# Editing a minibinder against a DUF985 protein

The target is a DUF985 domain-containing protein from Gammaproteobacteria.

Target sequence: MSHKIENEELMLINKYKLQPHPEGGYFSQIYKSADTVKPLDCRYHNEQRSASTSIYYLLEKNDYSAWHRLNSDELWHFYKGSPLSIYVIDKCGTLSSHLLGDPLITSNANFQVCIKAGNYFAAKNTDKSSYSFVSCTVSPGFEYTDFELADKNELIDNFPQHESTIKRFARQM

Starting binder: MEEEEEEEKKEEERAQTIINLMKQAKSLKELEKIAKFMKNFKKKNLKKLKKEFEKVEKKFKEQQ

Every structure and every effect on binding here is a computed estimate, presumably reasonable but never measured.

## Round 1: T17G

Thr17, in the binder's first helix, hydrogen-bonds to the backbone of target Pro20 and rests against Pro22. Is the T17G variant predicted to strengthen or weaken binding?

Prediction: Strengthen it. Gly17 only grazes Pro20, but binder Lys10 and Arg14 now lean on target Asp63 and Arg171, respectively. Removing the side chain probably lets the helix settle closer, outweighing the lost hydrogen bond and a new like-charge pairing of binder Glu13 with target Glu60. This variant becomes the template, the best design so far, on which further edits are made.

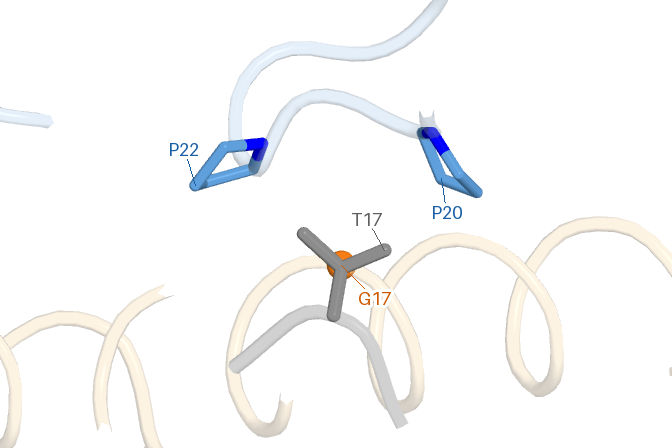
T17G beside target Pro20 and Pro22, with the old side chain gray, the new one orange and target residues blue. The close-ups each come from a single predicted structure, whose polar contacts are dashed; a bond that most other predictions lack is treated as absent in the text.

## Round 2: E6D

Glu6, early in the binder's first helix, hydrogen-bonds to target Asn62. Does E6D make the modelled association less stable?

Prediction: No, stability is about the same. The shorter aspartate hardly reaches Asn62, while binder Glu13 gains contact with target Tyr26. The hydrogen bond seems to contribute little. The template keeps Glu6.

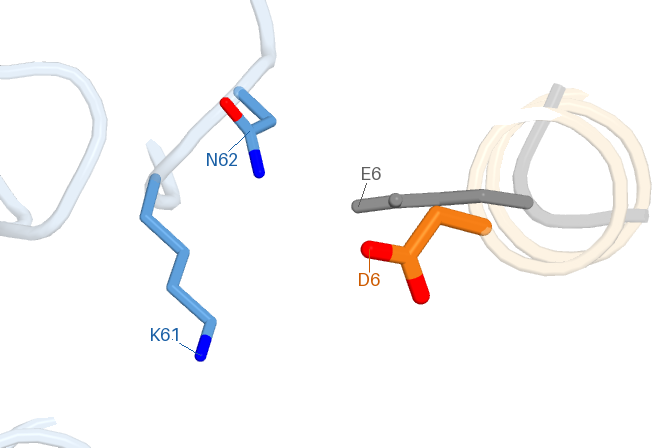
E6D with target Lys61 and Asn62.

## Round 3: K29M

Lys29, in the binder's second helix, just brushes target Glu47. Rate K29M: helps, hurts, or neutral?

Prediction: Neutral. Methionine finds no lasting partner, but there was apparently little to lose. The template is unchanged.

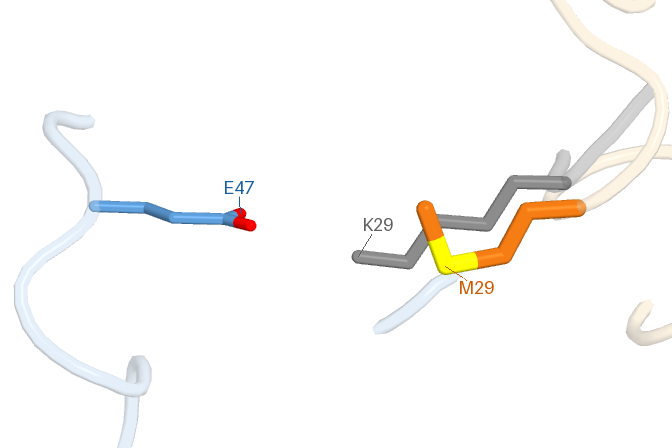
K29M with target Glu47.

## Round 4: G17F

Binder Gly17 lies in faint contact with target Pro20. Should G17F strengthen or weaken predicted binding?

Prediction: Weaken it. The variant cannot be placed reliably on the target. An aromatic ring can stack well against proline, but here it probably lacks room. Gly17 stays.

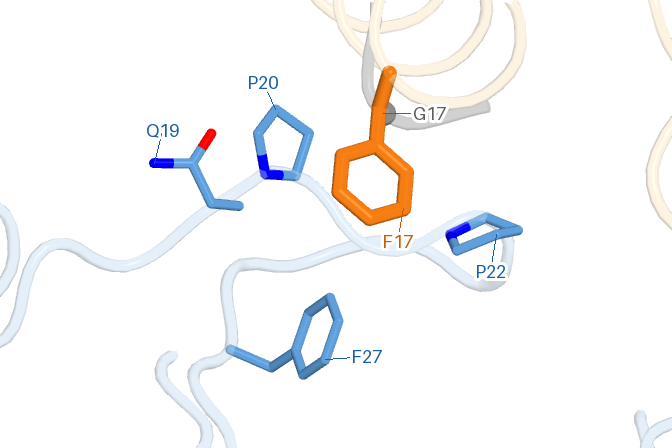
G17F with target Gln19, Pro20, Pro22 and Phe27.

## Round 5: R14K+N20H

In the binder's first helix, Arg14 lies against target Arg171 despite their shared charge, and Asn20 hydrogen-bonds to target Gln19. Does R14K+N20H destabilize the computed complex?

Prediction: Yes, it becomes less stable, and its arrangement is uncertain. Two arginines can stack their flat ends in a way lysine cannot copy, and histidine may not reproduce asparagine's hydrogen bond. Either edit could be responsible, and neither is kept.

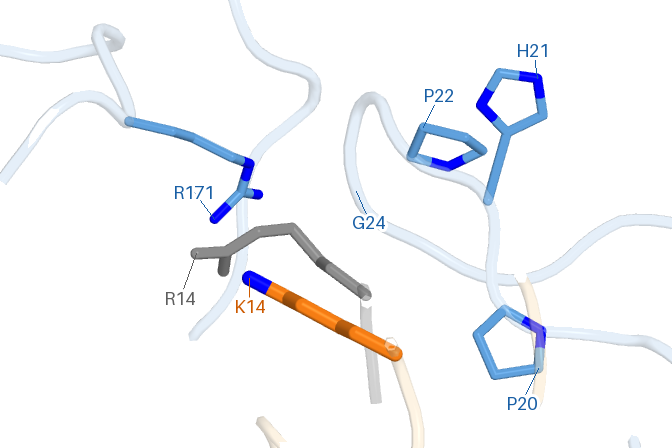
R14K with target Pro20, His21, Pro22, Gly24 and Arg171.

## Round 6: G17I+E30N

Binder Gly17 skims target Pro20, while Glu30, in the second helix, sits near the similarly charged target Glu143. Does G17I+E30N help, hurt, or make no difference?

Prediction: It hurts badly, leaving no dependable binding geometry. Asparagine would remove a repulsion, though it is less suited to a helix. Crowding by isoleucine would fit round 4, but the two effects cannot be separated. The template stands.

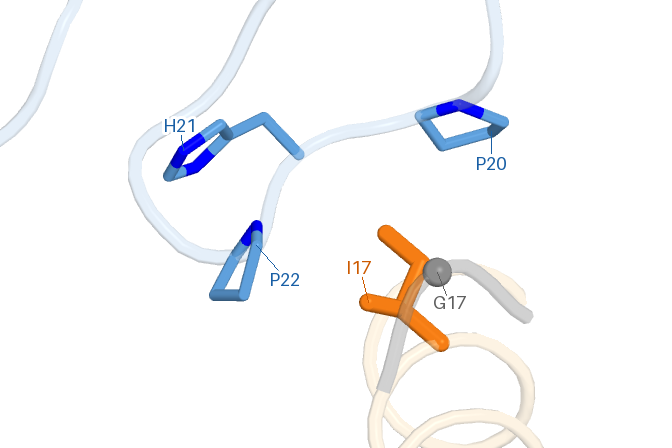
G17I with target Pro20, His21 and Pro22.

## Round 7: F37Y

Phe37, in the binder's second helix, nestles among target Pro22, Tyr144 and Phe147. Is F37Y expected to strengthen or weaken binding?

Prediction: Neither; binding stays about the same. Tyrosine hydrogen-bonds to the backbone of target Phe147 and Leu149 and touches the latter's side of the site, but gives up the earlier ring contacts. Polar gains may simply offset hydrophobic losses. Phe37 remains.

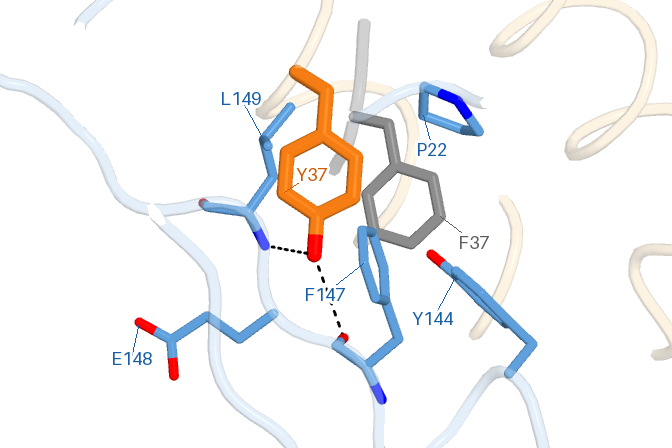
F37Y with target Pro22, Tyr144, Phe147, Glu148 and Leu149.

## Round 8: L21A

Leu21, in the binder's first helix, presses against target Pro22 and Tyr144. Does L21A make the modelled association less stable?

Prediction: No, it becomes more stable. Alanine still meets Tyr144, and binder Glu13 and Gln16 gain contact with target Tyr26 and Pro20, respectively. Leucine may have been propping the helix away from the surface. L21A joins the template.

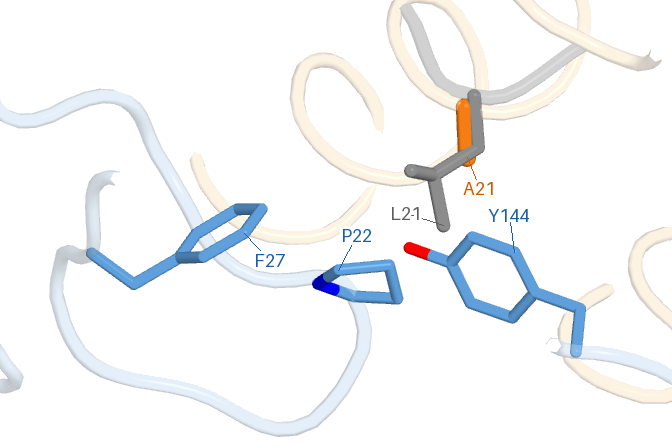
L21A with target Pro22, Phe27 and Tyr144.

## Round 9: G17V

Binder Gly17 now lightly touches target Pro20, His21 and Pro22. Rate G17V: helps, hurts, or neutral?

Prediction: Hurts, by a wide margin. No trustworthy complex emerges. Valine branches right beside the backbone, so even this modest side chain probably obstructs the close approach that glycine allows. The template keeps Gly17.

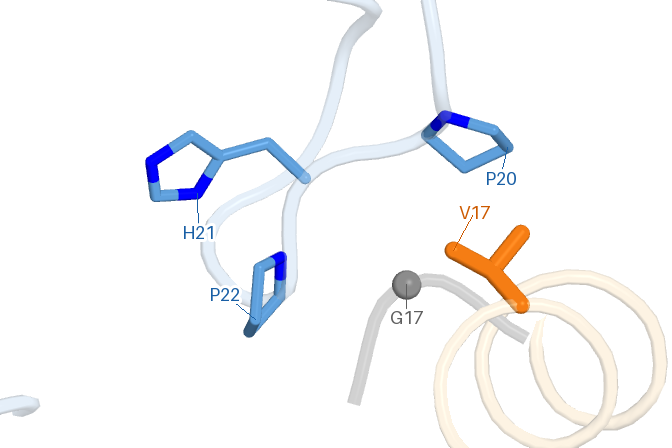
G17V with target Pro20, His21 and Pro22.

## Round 10: K10E+K39L

Lys10, in the binder's first helix, hydrogen-bonds to the backbone of target Lys61 and lies along Asp63. Lys39, in a binder loop, forms a salt bridge with target Asp151. Is K10E+K39L predicted to strengthen or weaken binding?

Prediction: Weaken it. Glu10 puts a negative charge against Asp63, and Leu39 loses the salt bridge for a glancing touch on target Leu149. Both changes plausibly cost something, although their shares are unknown. Both are dropped.

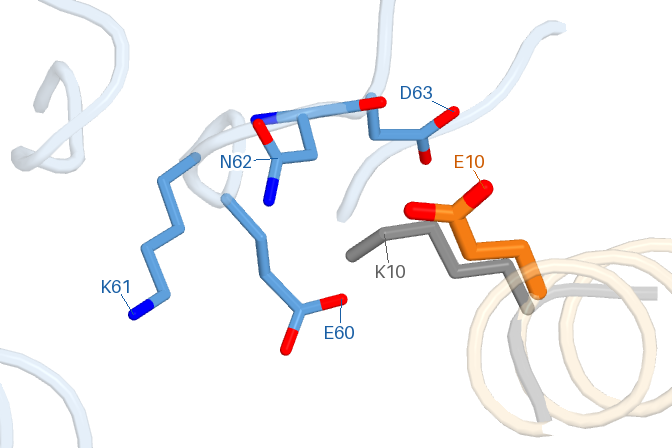
K10E with target Glu60, Lys61, Asn62 and Asp63.

## Round 11: K10L+E13L

Binder Lys10 contacts target Asp63 and the Lys61 backbone. One helical turn along, Glu13 touches and hydrogen-bonds to target Tyr26, but sits near the negative Glu60. Does K10L+E13L destabilize the computed complex?

Prediction: No, it stabilizes it. Leu10 lies against target Asn62 and Asp63, Leu13 fits against Pro20 and Tyr26, and binder Glu6 hydrogen-bonds to Asn62 again. Covering two rings with a nonpolar side chain and removing a repulsion could explain the gain, but neither edit is tested alone. Both enter the template.

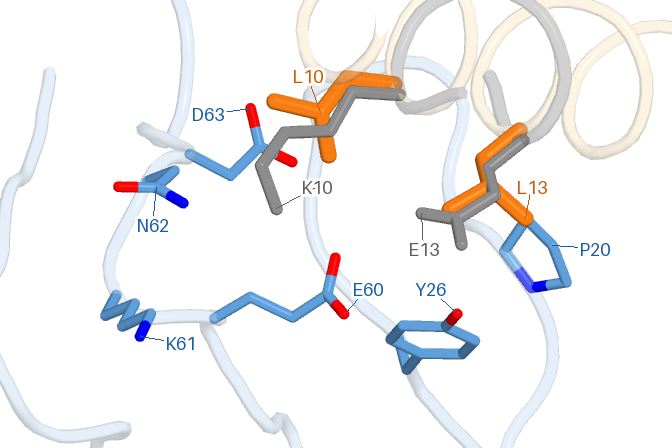
K10L+E13L with target Pro20, Tyr26, Glu60, Lys61, Asn62 and Asp63.

## Round 12: A21V

Binder Ala21 rests on target Tyr144. Does A21V help, hurt, or make no difference?

Prediction: It hurts. Valine reaches target Pro22 as well as Tyr144, just as leucine did. Both larger residues fare worse than alanine, suggesting that extra bulk here spoils the fit even as it adds contact. Ala21 stays.

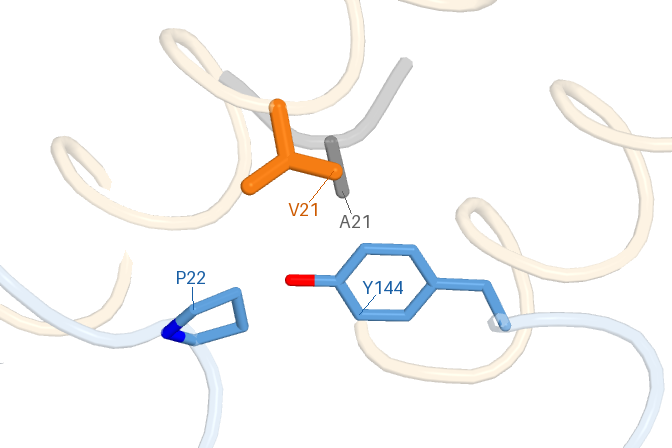
A21V with target Pro22 and Tyr144.

## Round 13: E3P

Glu3, at the start of the binder's first helix, has no persistent contact with the target. Should E3P strengthen or weaken predicted binding?

Prediction: Neither. Proline also stays clear of the target, though binder Leu10 slips off target Asn62. A helix often tolerates proline in its first turn, where backbone NH groups have no helical partners anyway. The template is unchanged.

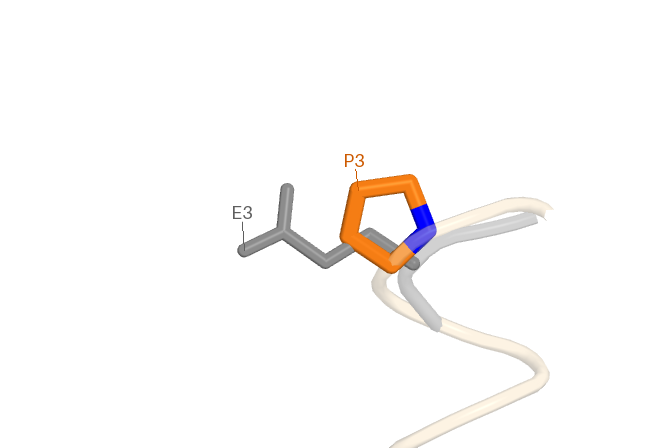
E3P, with no target residue near enough to draw.

## Round 14: K39S

Lys39, in the binder loop, pairs with target Asp151. Does K39S make the modelled association less stable?

Prediction: Yes. Short, uncharged serine makes no lasting contact, and a new hydrogen bond from binder Asn40 to the backbone of target Arg171 does not compensate. This single edit suggests that the salt bridge matters, and that its loss contributed in round 10. Lys39 is retained.

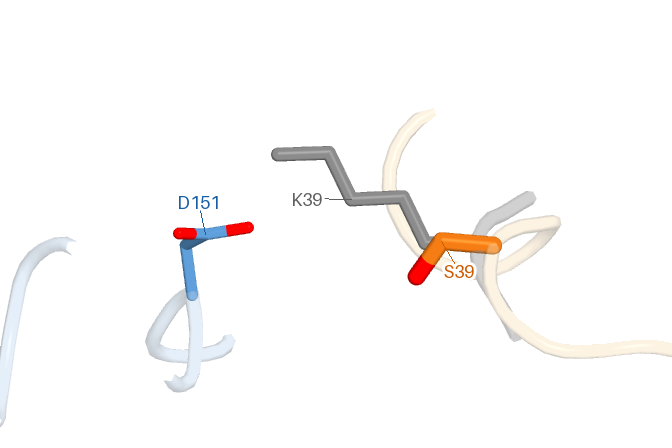
K39S with target Asp151.

## Round 15: I18A

Ile18, in the binder's first helix, leans on target Pro22. Rate I18A: helps, hurts, or neutral?

Prediction: Neutral. Alanine scarcely reaches Pro22, but binder Arg14 and Phe37 pick up target Pro22 and Glu23, respectively, while a few other contacts shift. Neighbors seem able to make up for the missing bulk. The template keeps Ile18.

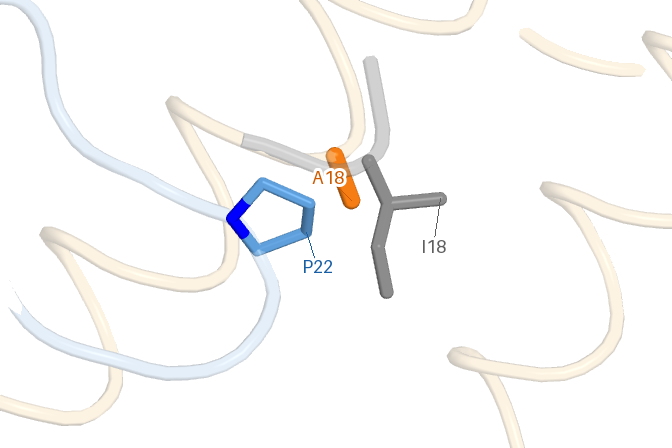
I18A with target Pro22.

## Round 16: I18P

Binder Ile18 meets target Pro22 from well inside the first helix. Is I18P expected to strengthen or weaken binding?

Prediction: Weaken it greatly, with no convincing placement on the target. Since alanine is tolerated, lost bulk is an unlikely cause. Proline cannot donate the backbone hydrogen bond needed here and probably distorts the helix. The edit is discarded.

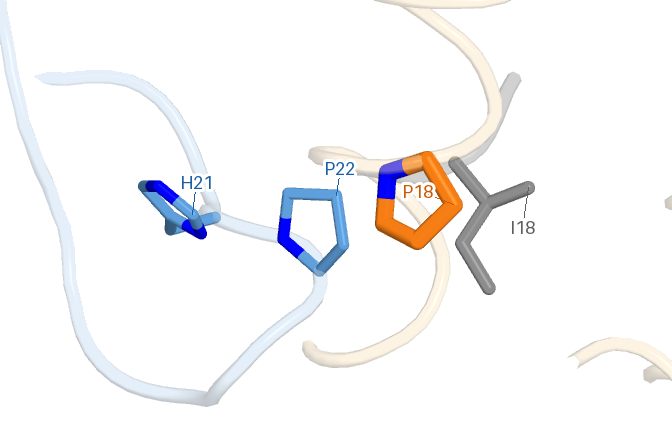
I18P laid onto the template's pose, with target His21 and Pro22.

## Round 17: K9R

Lys9, in the binder's first helix, makes only marginal contact with target Glu60. Does K9R destabilize the computed complex?

Prediction: No, the complex becomes more stable. Arginine forms a salt bridge with Glu60. The charge is unchanged, so the gain likely comes from its longer reach and a forked end that suits a carboxylate. K9R joins the template.

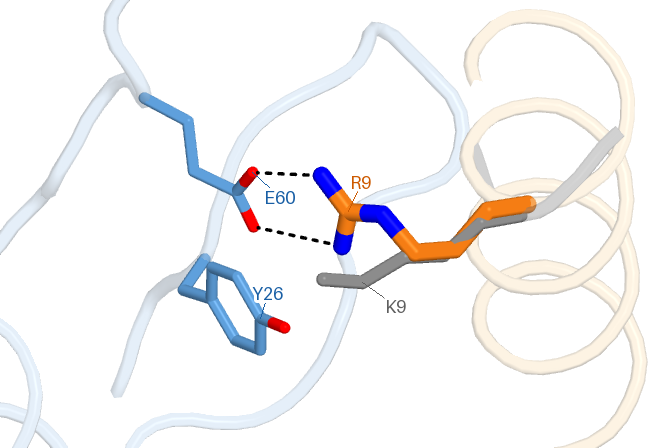
K9R with target Tyr26 and Glu60.

## Round 18: K29R

In the current template, Lys29 of the binder's second helix forms a salt bridge with target Glu47. Does K29R help, hurt, or make no difference?

Prediction: It makes essentially no difference. Arginine keeps the bridge and adds contact with target Thr145. With methionine also neutral earlier, this position seems to have little influence. Lys29 stays.

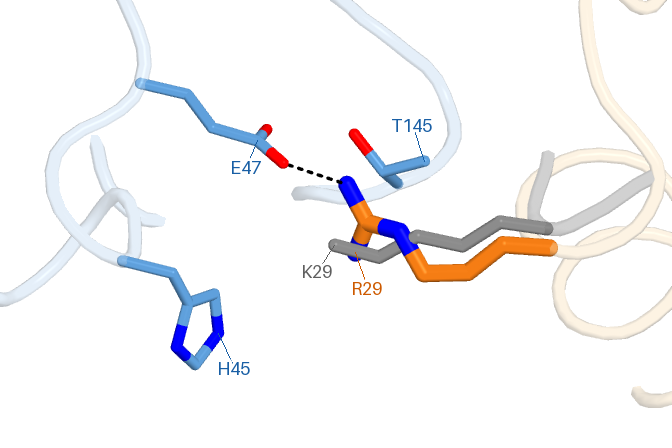
K29R with target His45, Glu47 and Thr145.

## What this target wants from a binder

The best design is the round 17 template, carrying K9R+K10L+E13L+T17G+L21A. It is predicted to bind far better than the starting design, with a well-defined interface.

Final binder: MEEEEEEERLEELRAQGIINAMKQAKSLKELEKIAKFMKNFKKKNLKKLKKEFEKVEKKFKEQQ

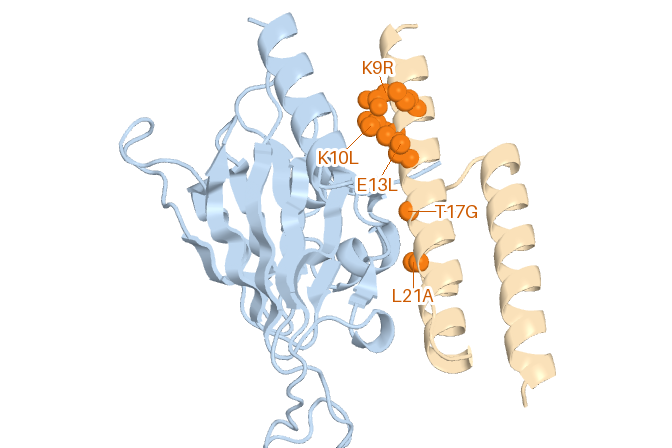
The whole final complex, with the target pale blue, the binder pale orange and side chains that differ from the start as orange spheres.

The predictions favor a first helix that lies close over target Pro20, Pro22 and Tyr144, with glycine at binder position 17 and alanine at 21. Earlier in that helix they favor arginine at 9 to reach target Glu60, and the leucine pair at 10 and 13 against target Asn62, Asp63, Pro20 and Tyr26.

On the second helix, Glu30, Lys33 and Ile34 cover target Tyr144 and Thr145, while Phe37 sits among target Pro22, Tyr144, Phe147 and Leu149; tyrosine does about as well there. Binder Asn40 holds the target's tail from Arg171 to Met173. Lysine is favored at binder position 39, probably for target Asp151, although that bridge is absent from the final model. Binder positions 3, 6 and 29 appear forgiving, and 18 accepts alanine.

The predictions argue against added bulk at binder positions 17 and 21, proline at 18 and removing the charge at 39. Less certainly, because the evidence comes from paired edits, they discourage a negative charge at 10 and replacing Arg14 and Asn20 together.